Tuning a minibinder against a HicB family antitoxin

An arginine in one of the target's loops stood out in this site, with side chains from a helix, two strands and a loop of the starting binder gathered around it. The target was a HicB family antitoxin from a Bacillota toxin-antitoxin system, and the binder was 75 residues long. Every structure and outcome here was predicted by computer, with nothing measured in a lab.

Target sequence: MAQRINLSIDDELFKSLQKDATTNGCTVNVYLITILEKLYKQNPFDYQAALSTLETEAKNQAIGVDFTLVDLPSFHDISVAQAENANIRPSIVRARLGKMFNVRVREGKVGDVIRSTDSKGTLKFSSRSAVYRRESMNNE

Starting binder: NEEEELVERIYEATHERLKQLGFGDDYTIDLNMQEDDDGLDVDIFVKDSNGKIVEWDFIIPEKKYYKVSVDDLTN

Computed backbone of the complex, before any changes:
């Protein structure tokens, strides 16, 4: 069971955190979690290596075909392994990896992978998960 | 369907909150979500043409999936 903390921080601190989180390819929330894990030295997992693996698998998906992270071969095993190592639920690891991967895609750092949109241009979701695709070279 | 309605409510709440924060009409919304045991973990990233950025990271409990409101964006 995850614990949530509500923090009120001033605008200057938030802007600084946001800048650093972007530089590290993650959300402000995930960035703060990473700092706390490093500070307390609790069996840290190499999220960067995990993301690199997932990004490689995403770039190997069929061009123009929708996928979610659960469609990537390593997503389940990476999530379970990290969960066991850190003594946390796999759903928490999946959420963290999902947020980090989304930031990487949003920043254009995962090759030709983009967020899929529906016919109205709205970001697409499947089973409450973000949907991605590799951009078609034919622009169809 | 139920998923499309949920996403629509999240967008509606986001647009309403952005209006309260003084955003104009020229912005982009990036929405990510992932379900976990406690509900739906949502991340919203908004950027306007002037570089103003807002980011929300919050959980929508399962009981509130069809009742999402601007209050859920105050994490």
């Amino acid at each position: 069971m995850a614990q949530r903390i509500n923090l009120s921080i001033d605008d200057e601190l938030f802007k600084s955190l946001q800048k650093d989180a972007t530089t590290n390819g993650c959300t402000v929330n995930v960035y703060l979690i990473t700092i706390l894990e490093k500070l307390y030295k609790q069996n840290p997992f190499d999220y960067q290596a995990a993301l690199s693996t997932l990004e490689t698998e995403a770039k190997n998906q069929a061009i123009g075909v929708d996928f979610t992270l659960v469609d990537l071969p390593s997503f389940h095993d990476i999530s379970v392994a990290q969960a066991e190592n850190a003594n946390i639920r796999p759903s928490i690891v999946r959420a963290r990896l999902g947020k980090m991967f989304n930031v990487r895609v949003r920043e254009g750092k995962v090759g030709d992978v983009i967020r899929s949109t529906d016919s109205k241009g709205t970001l697409k979701f499947s089973s409450r998960s973000a949907v991605y695709r590799r951009e078609s070279m034919n622009n169809e | 369907n139920e998923e499309e309605e949920l996403v629509e409510r999240i967008y509606e709440a986001t647009h309403e909150r952005l209006k309260q924060l003084g955003f104009g009409d020229d912005y982009t919304i990036d929405l990510n979500m992932q379900e976990d045991d406690d509900g739906l973990d949502v991340d919203i990233f908004v950027k306007d043409s002037n570089g103003k950025i807002v980011e929300w990271d919050f959980i929508i409990p399962e009981k509130k999936y069809y009742k999402v409101s601007v209050d859920d964006l105050t994490n």

That arginine was target Arg128, in the same loop as Phe125. Elsewhere, the target presented Arg4, Arg89, Lys99, Arg106 and Arg115 to the binder's aspartates. A script chose the swaps, making each variant from the best design so far, the incumbent.

1. Phe45Asp/Tyr65Phe changed two binder aromatics, which had rested against target Arg106 and Arg128 respectively. For binding, the pair was predicted to be inferior to the incumbent. No reliable complex emerged. Losing a ring against arginine may have hurt, but the two swaps could not be separated.

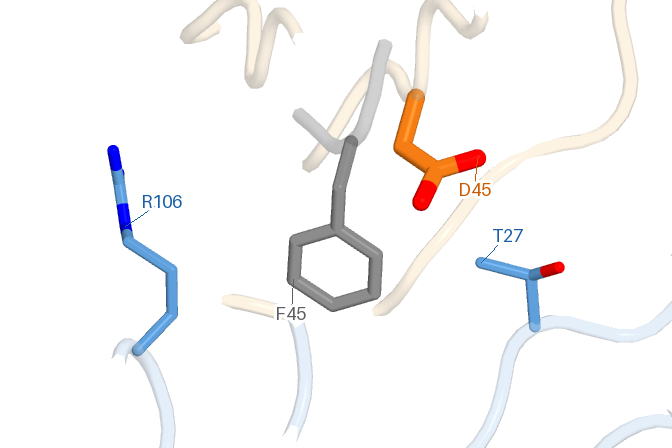
Phe45Asp, with the old side chain in gray, the new one in orange, and target Thr27 and Arg106 in blue. In every panel, a dashed line is a polar contact in that particular model; the discussion ignores those that don't recur across predictions.

2. Glu55Ile replaced a glutamate on the binder's third strand that touched target Thr27 and hydrogen-bonded to the backbone of Val28. The swap sharply lowered predicted affinity. The binder's placement was uncertain, but an isoleucine side chain cannot hydrogen-bond, which was a plausible cause.

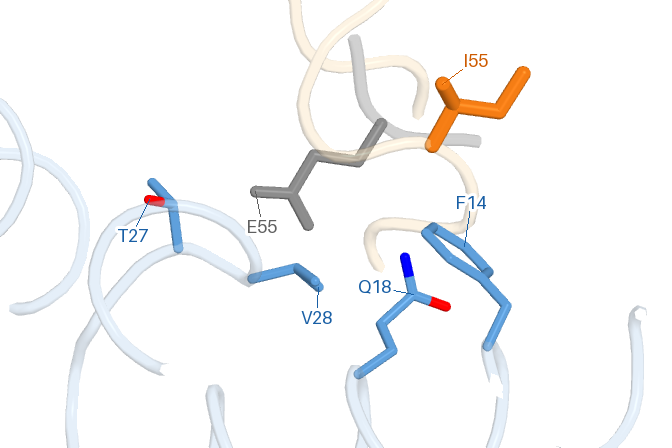
Glu55Ile laid onto the earlier pose, with target Phe14, Gln18, Thr27 and Val28.

3. Ile59Asp altered a third-strand residue that lay against target Arg4. The computed binding verdict was unfavorable, with no dependable structure to inspect. Although aspartate can pair with arginine, nonpolar contact with the arginine's long side chain may have been worth more.

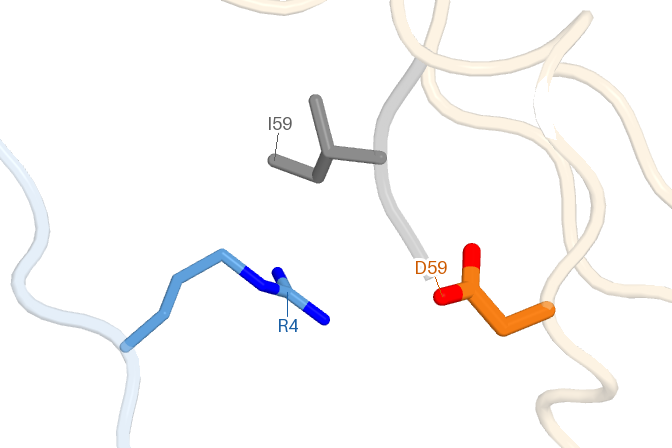
Ile59Asp laid onto the earlier pose, beside target Arg4.

4. Gln34Trp enlarged a residue on the binder's first strand that had touched target Ala95. The variant was predicted to bind better and became the incumbent. Trp34 reached target Leu69, Val70, Phe75, Arg94, Ala95 and Ser129, probably helping by covering a partly hydrophobic patch. Binder Asp30 and Asn32 also gained hydrogen bonds and Glu35 a salt bridge to target Arg128, while binder Asp37 and Glu55 lost some packing.

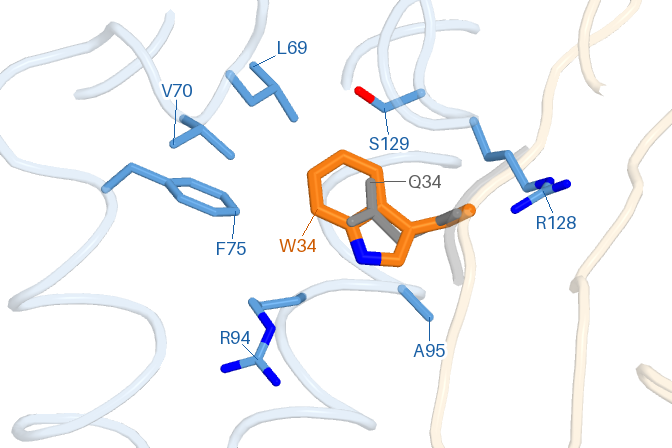
Gln34Trp among target Leu69, Val70, Phe75, Arg94, Ala95 and Ser129.

5. Asp57Gln neutralized a third-strand residue that touched target Asn29 and formed a salt bridge with Lys99. In modelled binding, it was far inferior to the incumbent. Its contacts could not be established, but giving up the charge pair was the likely cost.

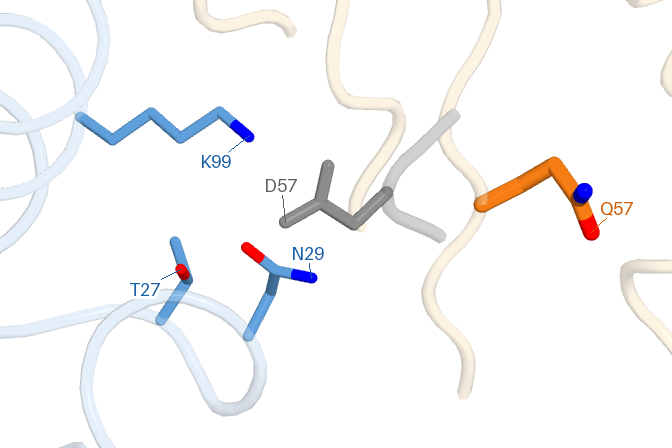
Asp57Gln laid onto the earlier pose, with target Thr27, Asn29 and Lys99.

6. Met33Ile replaced a first-strand methionine nestled against target Phe125 and Arg128. This cut predicted affinity steeply and left the docking unresolved. Isoleucine is also hydrophobic, but it branches near the backbone and may have lacked methionine's flexible reach.

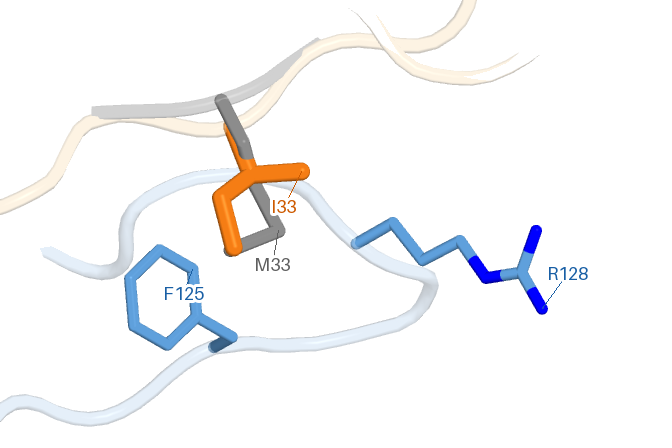
Met33Ile beside target Phe125 and Arg128.

7. Glu3Trp changed a residue in the binder's first helix that lay along target Phe125, Ser127 and Arg128, hydrogen-bonding to the backbone of the latter two. The predicted verdict was strongly unfavorable. No trustworthy arrangement appeared, perhaps because tryptophan cannot accept hydrogen bonds as a carboxylate does.

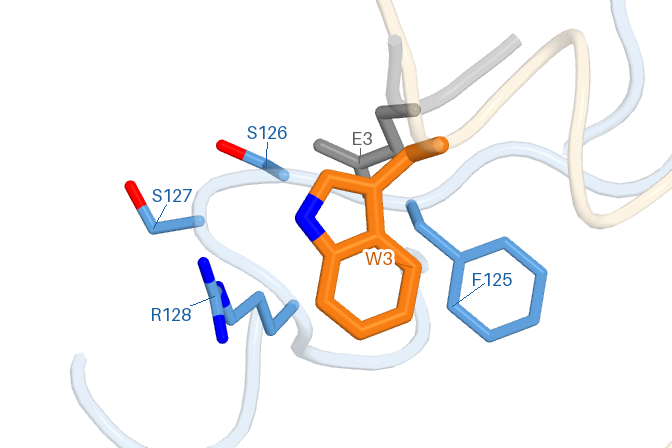
Glu3Trp with target Phe125, Ser126, Ser127 and Arg128.

8. Glu3Tyr/Tyr11Phe replaced the same loop-binding glutamate, along with a helix tyrosine that touched target Thr122. The variant performed far worse than the incumbent in the prediction and could not be placed reliably. Losing glutamate's hydrogen bonds again seemed a likely cause, though Tyr11Phe may have contributed.

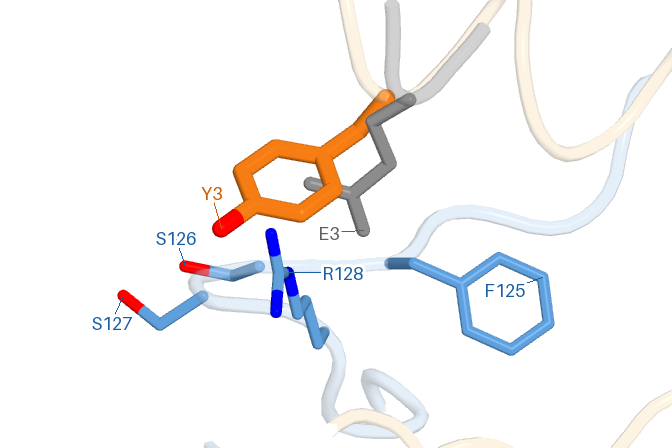
Glu3Tyr with target Phe125, Ser126, Ser127 and Arg128.

9. Asn32Thr/Asp43Asn altered the binder's first and second strands. Asn32 had touched target Asn102 and hydrogen-bonded to the Gly98 backbone, while binder Asp43 only grazed target Thr27. Predicted binding was far superior, and both swaps joined Trp34 in the incumbent. Thr32 kept the Asn102 contact without the Gly98 bond, Asn43 settled against target Thr27 and Lys99, and binder Glu55 regained its Thr27 contact. Threonine's preference for strands or a closer fit at position 43 might explain the gain, but neither swap was tried alone.

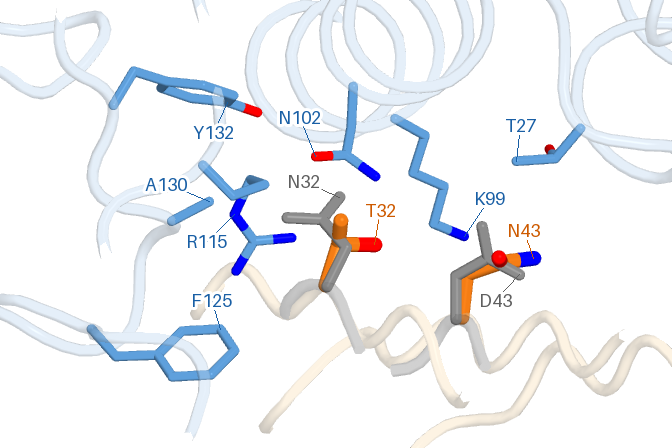
Asn32Thr/Asp43Asn with target residues including Thr27, Lys99 and Asn102.

10. Met33Ile/Trp34Asp replaced the methionine on target Phe125 and Arg128 and the tryptophan on the patch around target Val70 and Phe75. Together they greatly lowered expected affinity, leaving no credible complex. Met33Ile had already done badly alone, and a small acid probably suited the patch poorly too.

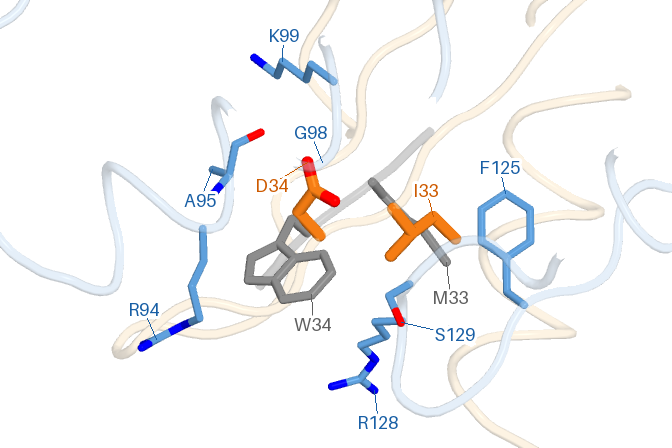
Met33Ile/Trp34Asp laid onto the earlier pose, with target Arg94, Ala95, Phe125 and Arg128.

11. Tyr11Phe/Met33Glu removed a hydroxyl from the residue touching target Thr122 and put a charge where methionine met target Phe125 and Arg128. The computed verdict was heavily unfavorable, and the binding geometry was unclear. Glutamate may have been a poor partner for the phenylalanine ring, although the share due to Tyr11Phe was unknown.

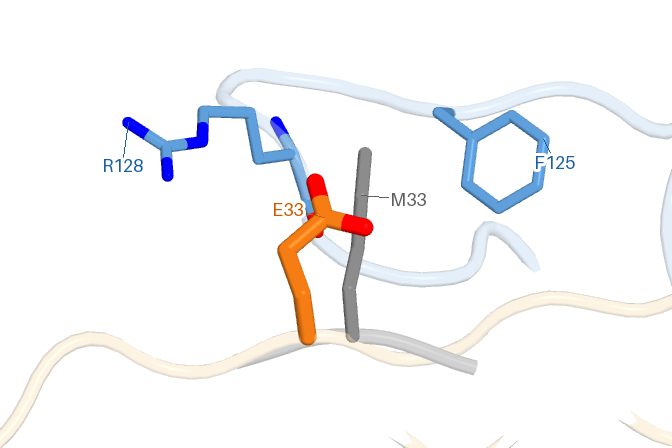
Met33Glu beside target Phe125 and Arg128.

12. Asp41Ser replaced a second-strand aspartate that formed a salt bridge with target Lys99. The variant was predicted to perform far worse than the incumbent. Ser41 found no lasting partner, and binder Glu55 lost contact with target Thr27. Lys99 apparently favored having both binder Asp41 and Asp57 nearby.

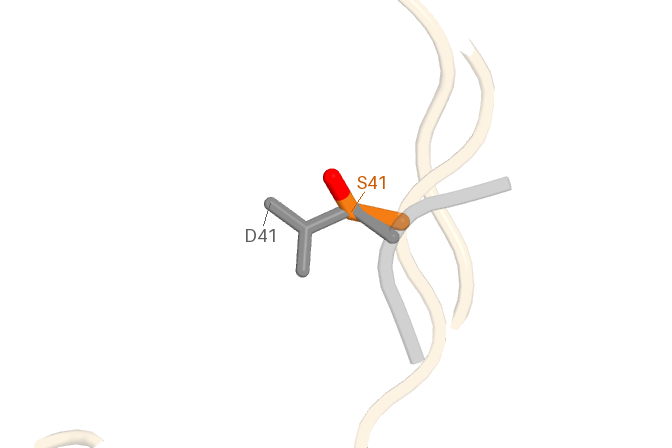
Asp41Ser, with the old binder laid onto the new pose and no target residue close enough to draw.

13. Glu55Ala trimmed a side chain that now hydrogen-bonded to target Gln18 and touched Thr27 and Val28. In predicted binding, this was far inferior to the incumbent. New contacts could not be read, but alanine, like isoleucine, offered no polar group, which may explain the drop.

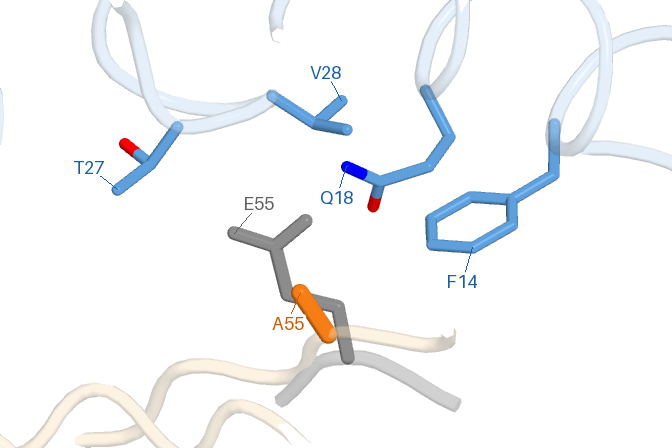
Glu55Ala laid onto the earlier pose, with target Phe14, Gln18, Thr27 and Val28.

14. Leu31Tyr changed a first-strand residue whose side chain met target Phe125 and whose backbone hydrogen-bonded to Arg115. The swap lowered modelled affinity. Tyr31 kept both interactions and added one with target Leu123, so the contacts did not explain the decline.

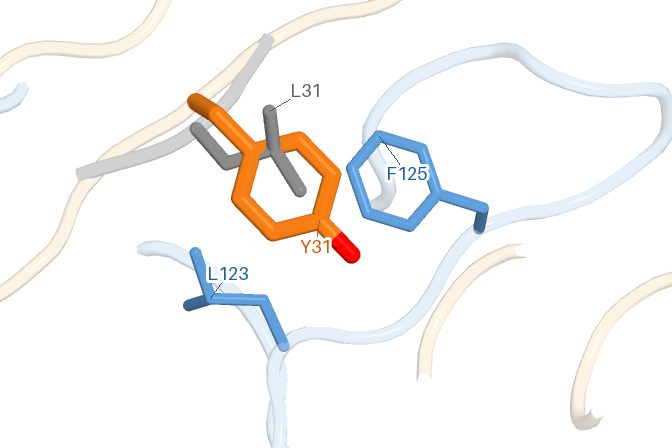
Leu31Tyr beside target Leu123 and Phe125.

15. Glu55Phe put a ring in place of the glutamate contacting target Gln18, Thr27 and Val28. The predicted verdict was very unfavorable, with no well-defined bound arrangement. Nonpolar bulk seemed to be no substitute for a hydrogen bond here.

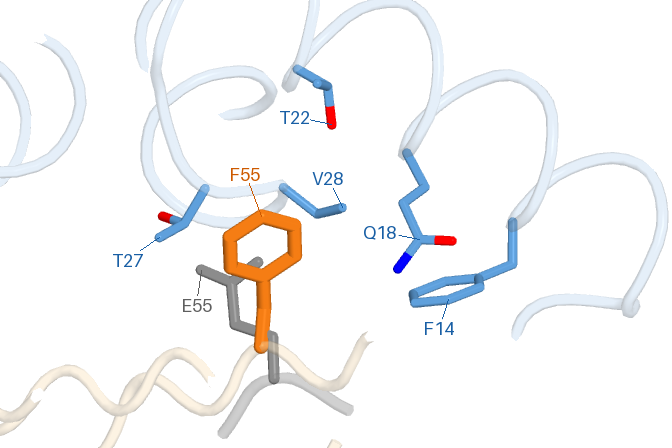
Glu55Phe with target Phe14, Gln18, Thr22, Thr27 and Val28.

16. Glu55Ser shortened that same partner of target Gln18, Thr27 and Val28. In the prediction, the variant performed about on par with the incumbent, which stayed in place. Ser55 lost the packing but kept the hydrogen bond to Gln18, suggesting that this bond mattered more than size or charge.

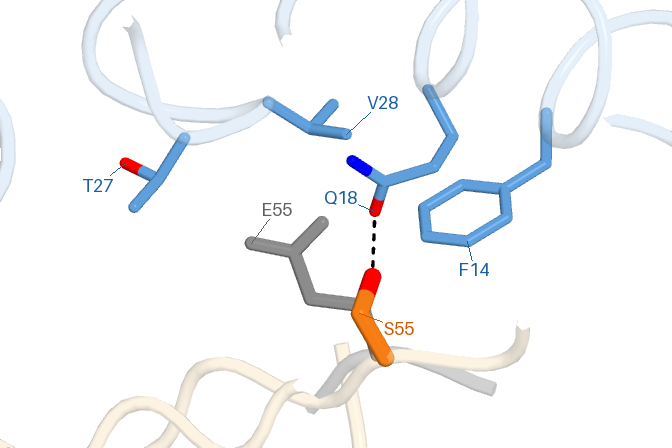
Glu55Ser with target Phe14, Gln18, Thr27 and Val28.

17. Leu31Asp put an acid where leucine had met target Phe125. Its computed binding was far inferior to the incumbent's. Asp31 retained that contact and the backbone bond to target Arg115, and binder Asp41 picked up target Ala95. However, binder Tyr11, Met33 and Trp34 lost touch with target Thr122, Arg128 and Ser129 respectively. A charge beside the ring may have loosened the fit along this loop.

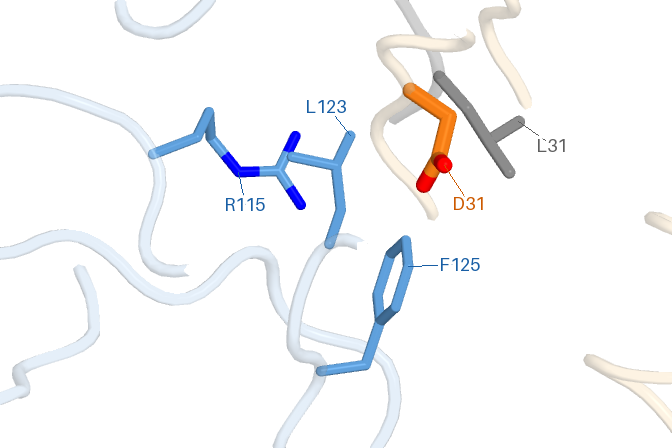
Leu31Asp with target Arg115, Leu123 and Phe125.

18. Asp30Glu lengthened a first-strand residue that hydrogen-bonded to target Asn102 and formed salt bridges with Arg106 and Arg115. Predicted affinity fell sharply, and the binder's position became doubtful. Since the charge was unchanged, the extra carbon probably put the carboxylate out of line with its partners.

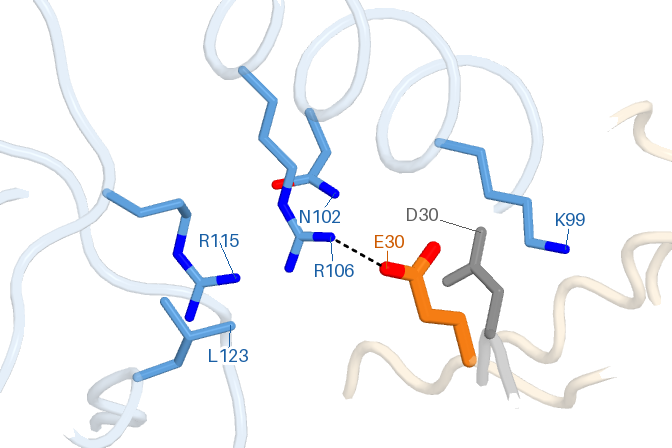
Asp30Glu with target Lys99, Asn102, Arg106, Arg115 and Leu123.

19. Leu31Gln replaced the leucine against target Phe125 with a neutral, polar residue. The modelled binding verdict was unfavorable. Gln31 kept the ring contact and the backbone bond to target Arg115, but binder Tyr11 lost target Thr122. Polarity seemed unwelcome here, though less so than aspartate's charge.

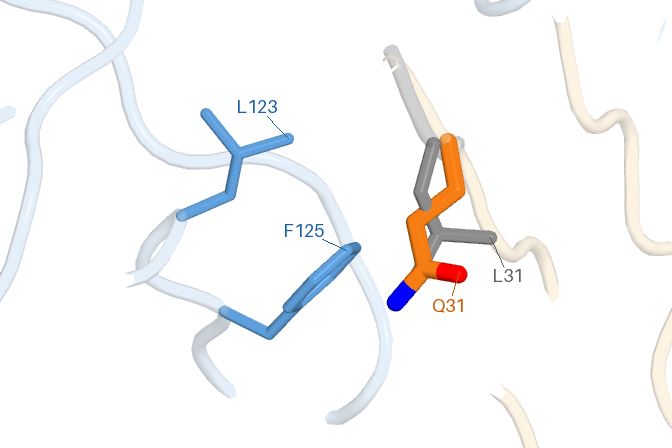
Leu31Gln beside target Leu123 and Phe125.

The best design overall was variant 9, carrying Asn32Thr/Gln34Trp/Asp43Asn. It was predicted to bind far better than the starting binder, with a confidently modelled interface.

Final binder: NEEEELVERIYEATHERLKQLGFGDDYTIDLTMWEDDDGLDVNIFVKDSNGKIVEWDFIIPEKKYYKVSVDDLTN

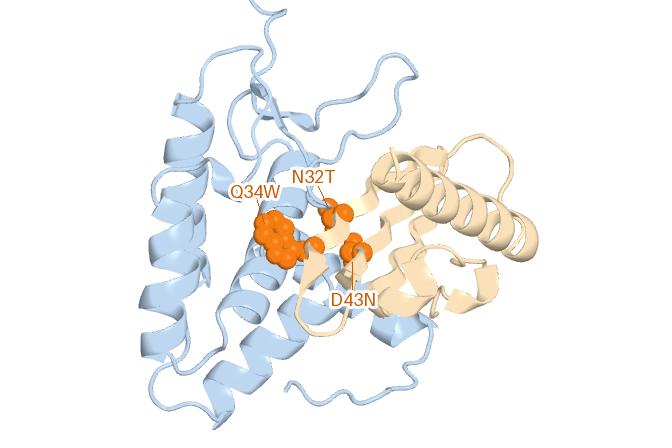
The whole final complex, with the target in pale blue, the binder in pale orange and the side chains that differ from the start as orange spheres.

Against this target, the predictions favored well-fitted hydrophobic side chains along the binder's first strand. Tryptophan at 34 covered the target's Val70, Phe75 and Ala95 patch, flexible methionine at 33 met Phe125 and Arg128, and leucine at 31 suited Phe125 better than aromatic, polar or acidic replacements did. Binder Thr32 and Asn43 were favored as a pair.

Around that core, the predictions favored precisely placed polar groups: a short acid at binder position 30 for target Asn102, Arg106 and Arg115, acids at 41 and 57 for target Lys99, and glutamate at 3 for the target's Ser127 and Arg128 backbone. Binder position 55 appeared to need a hydrogen-bonding partner for target Gln18, whether glutamate or serine. The predictions argued against nonpolar residues at 55, aromatics at 3, and adding acids just because the site was positively charged, since every variant that traded a hydrophobic contact residue for an acid fared worse.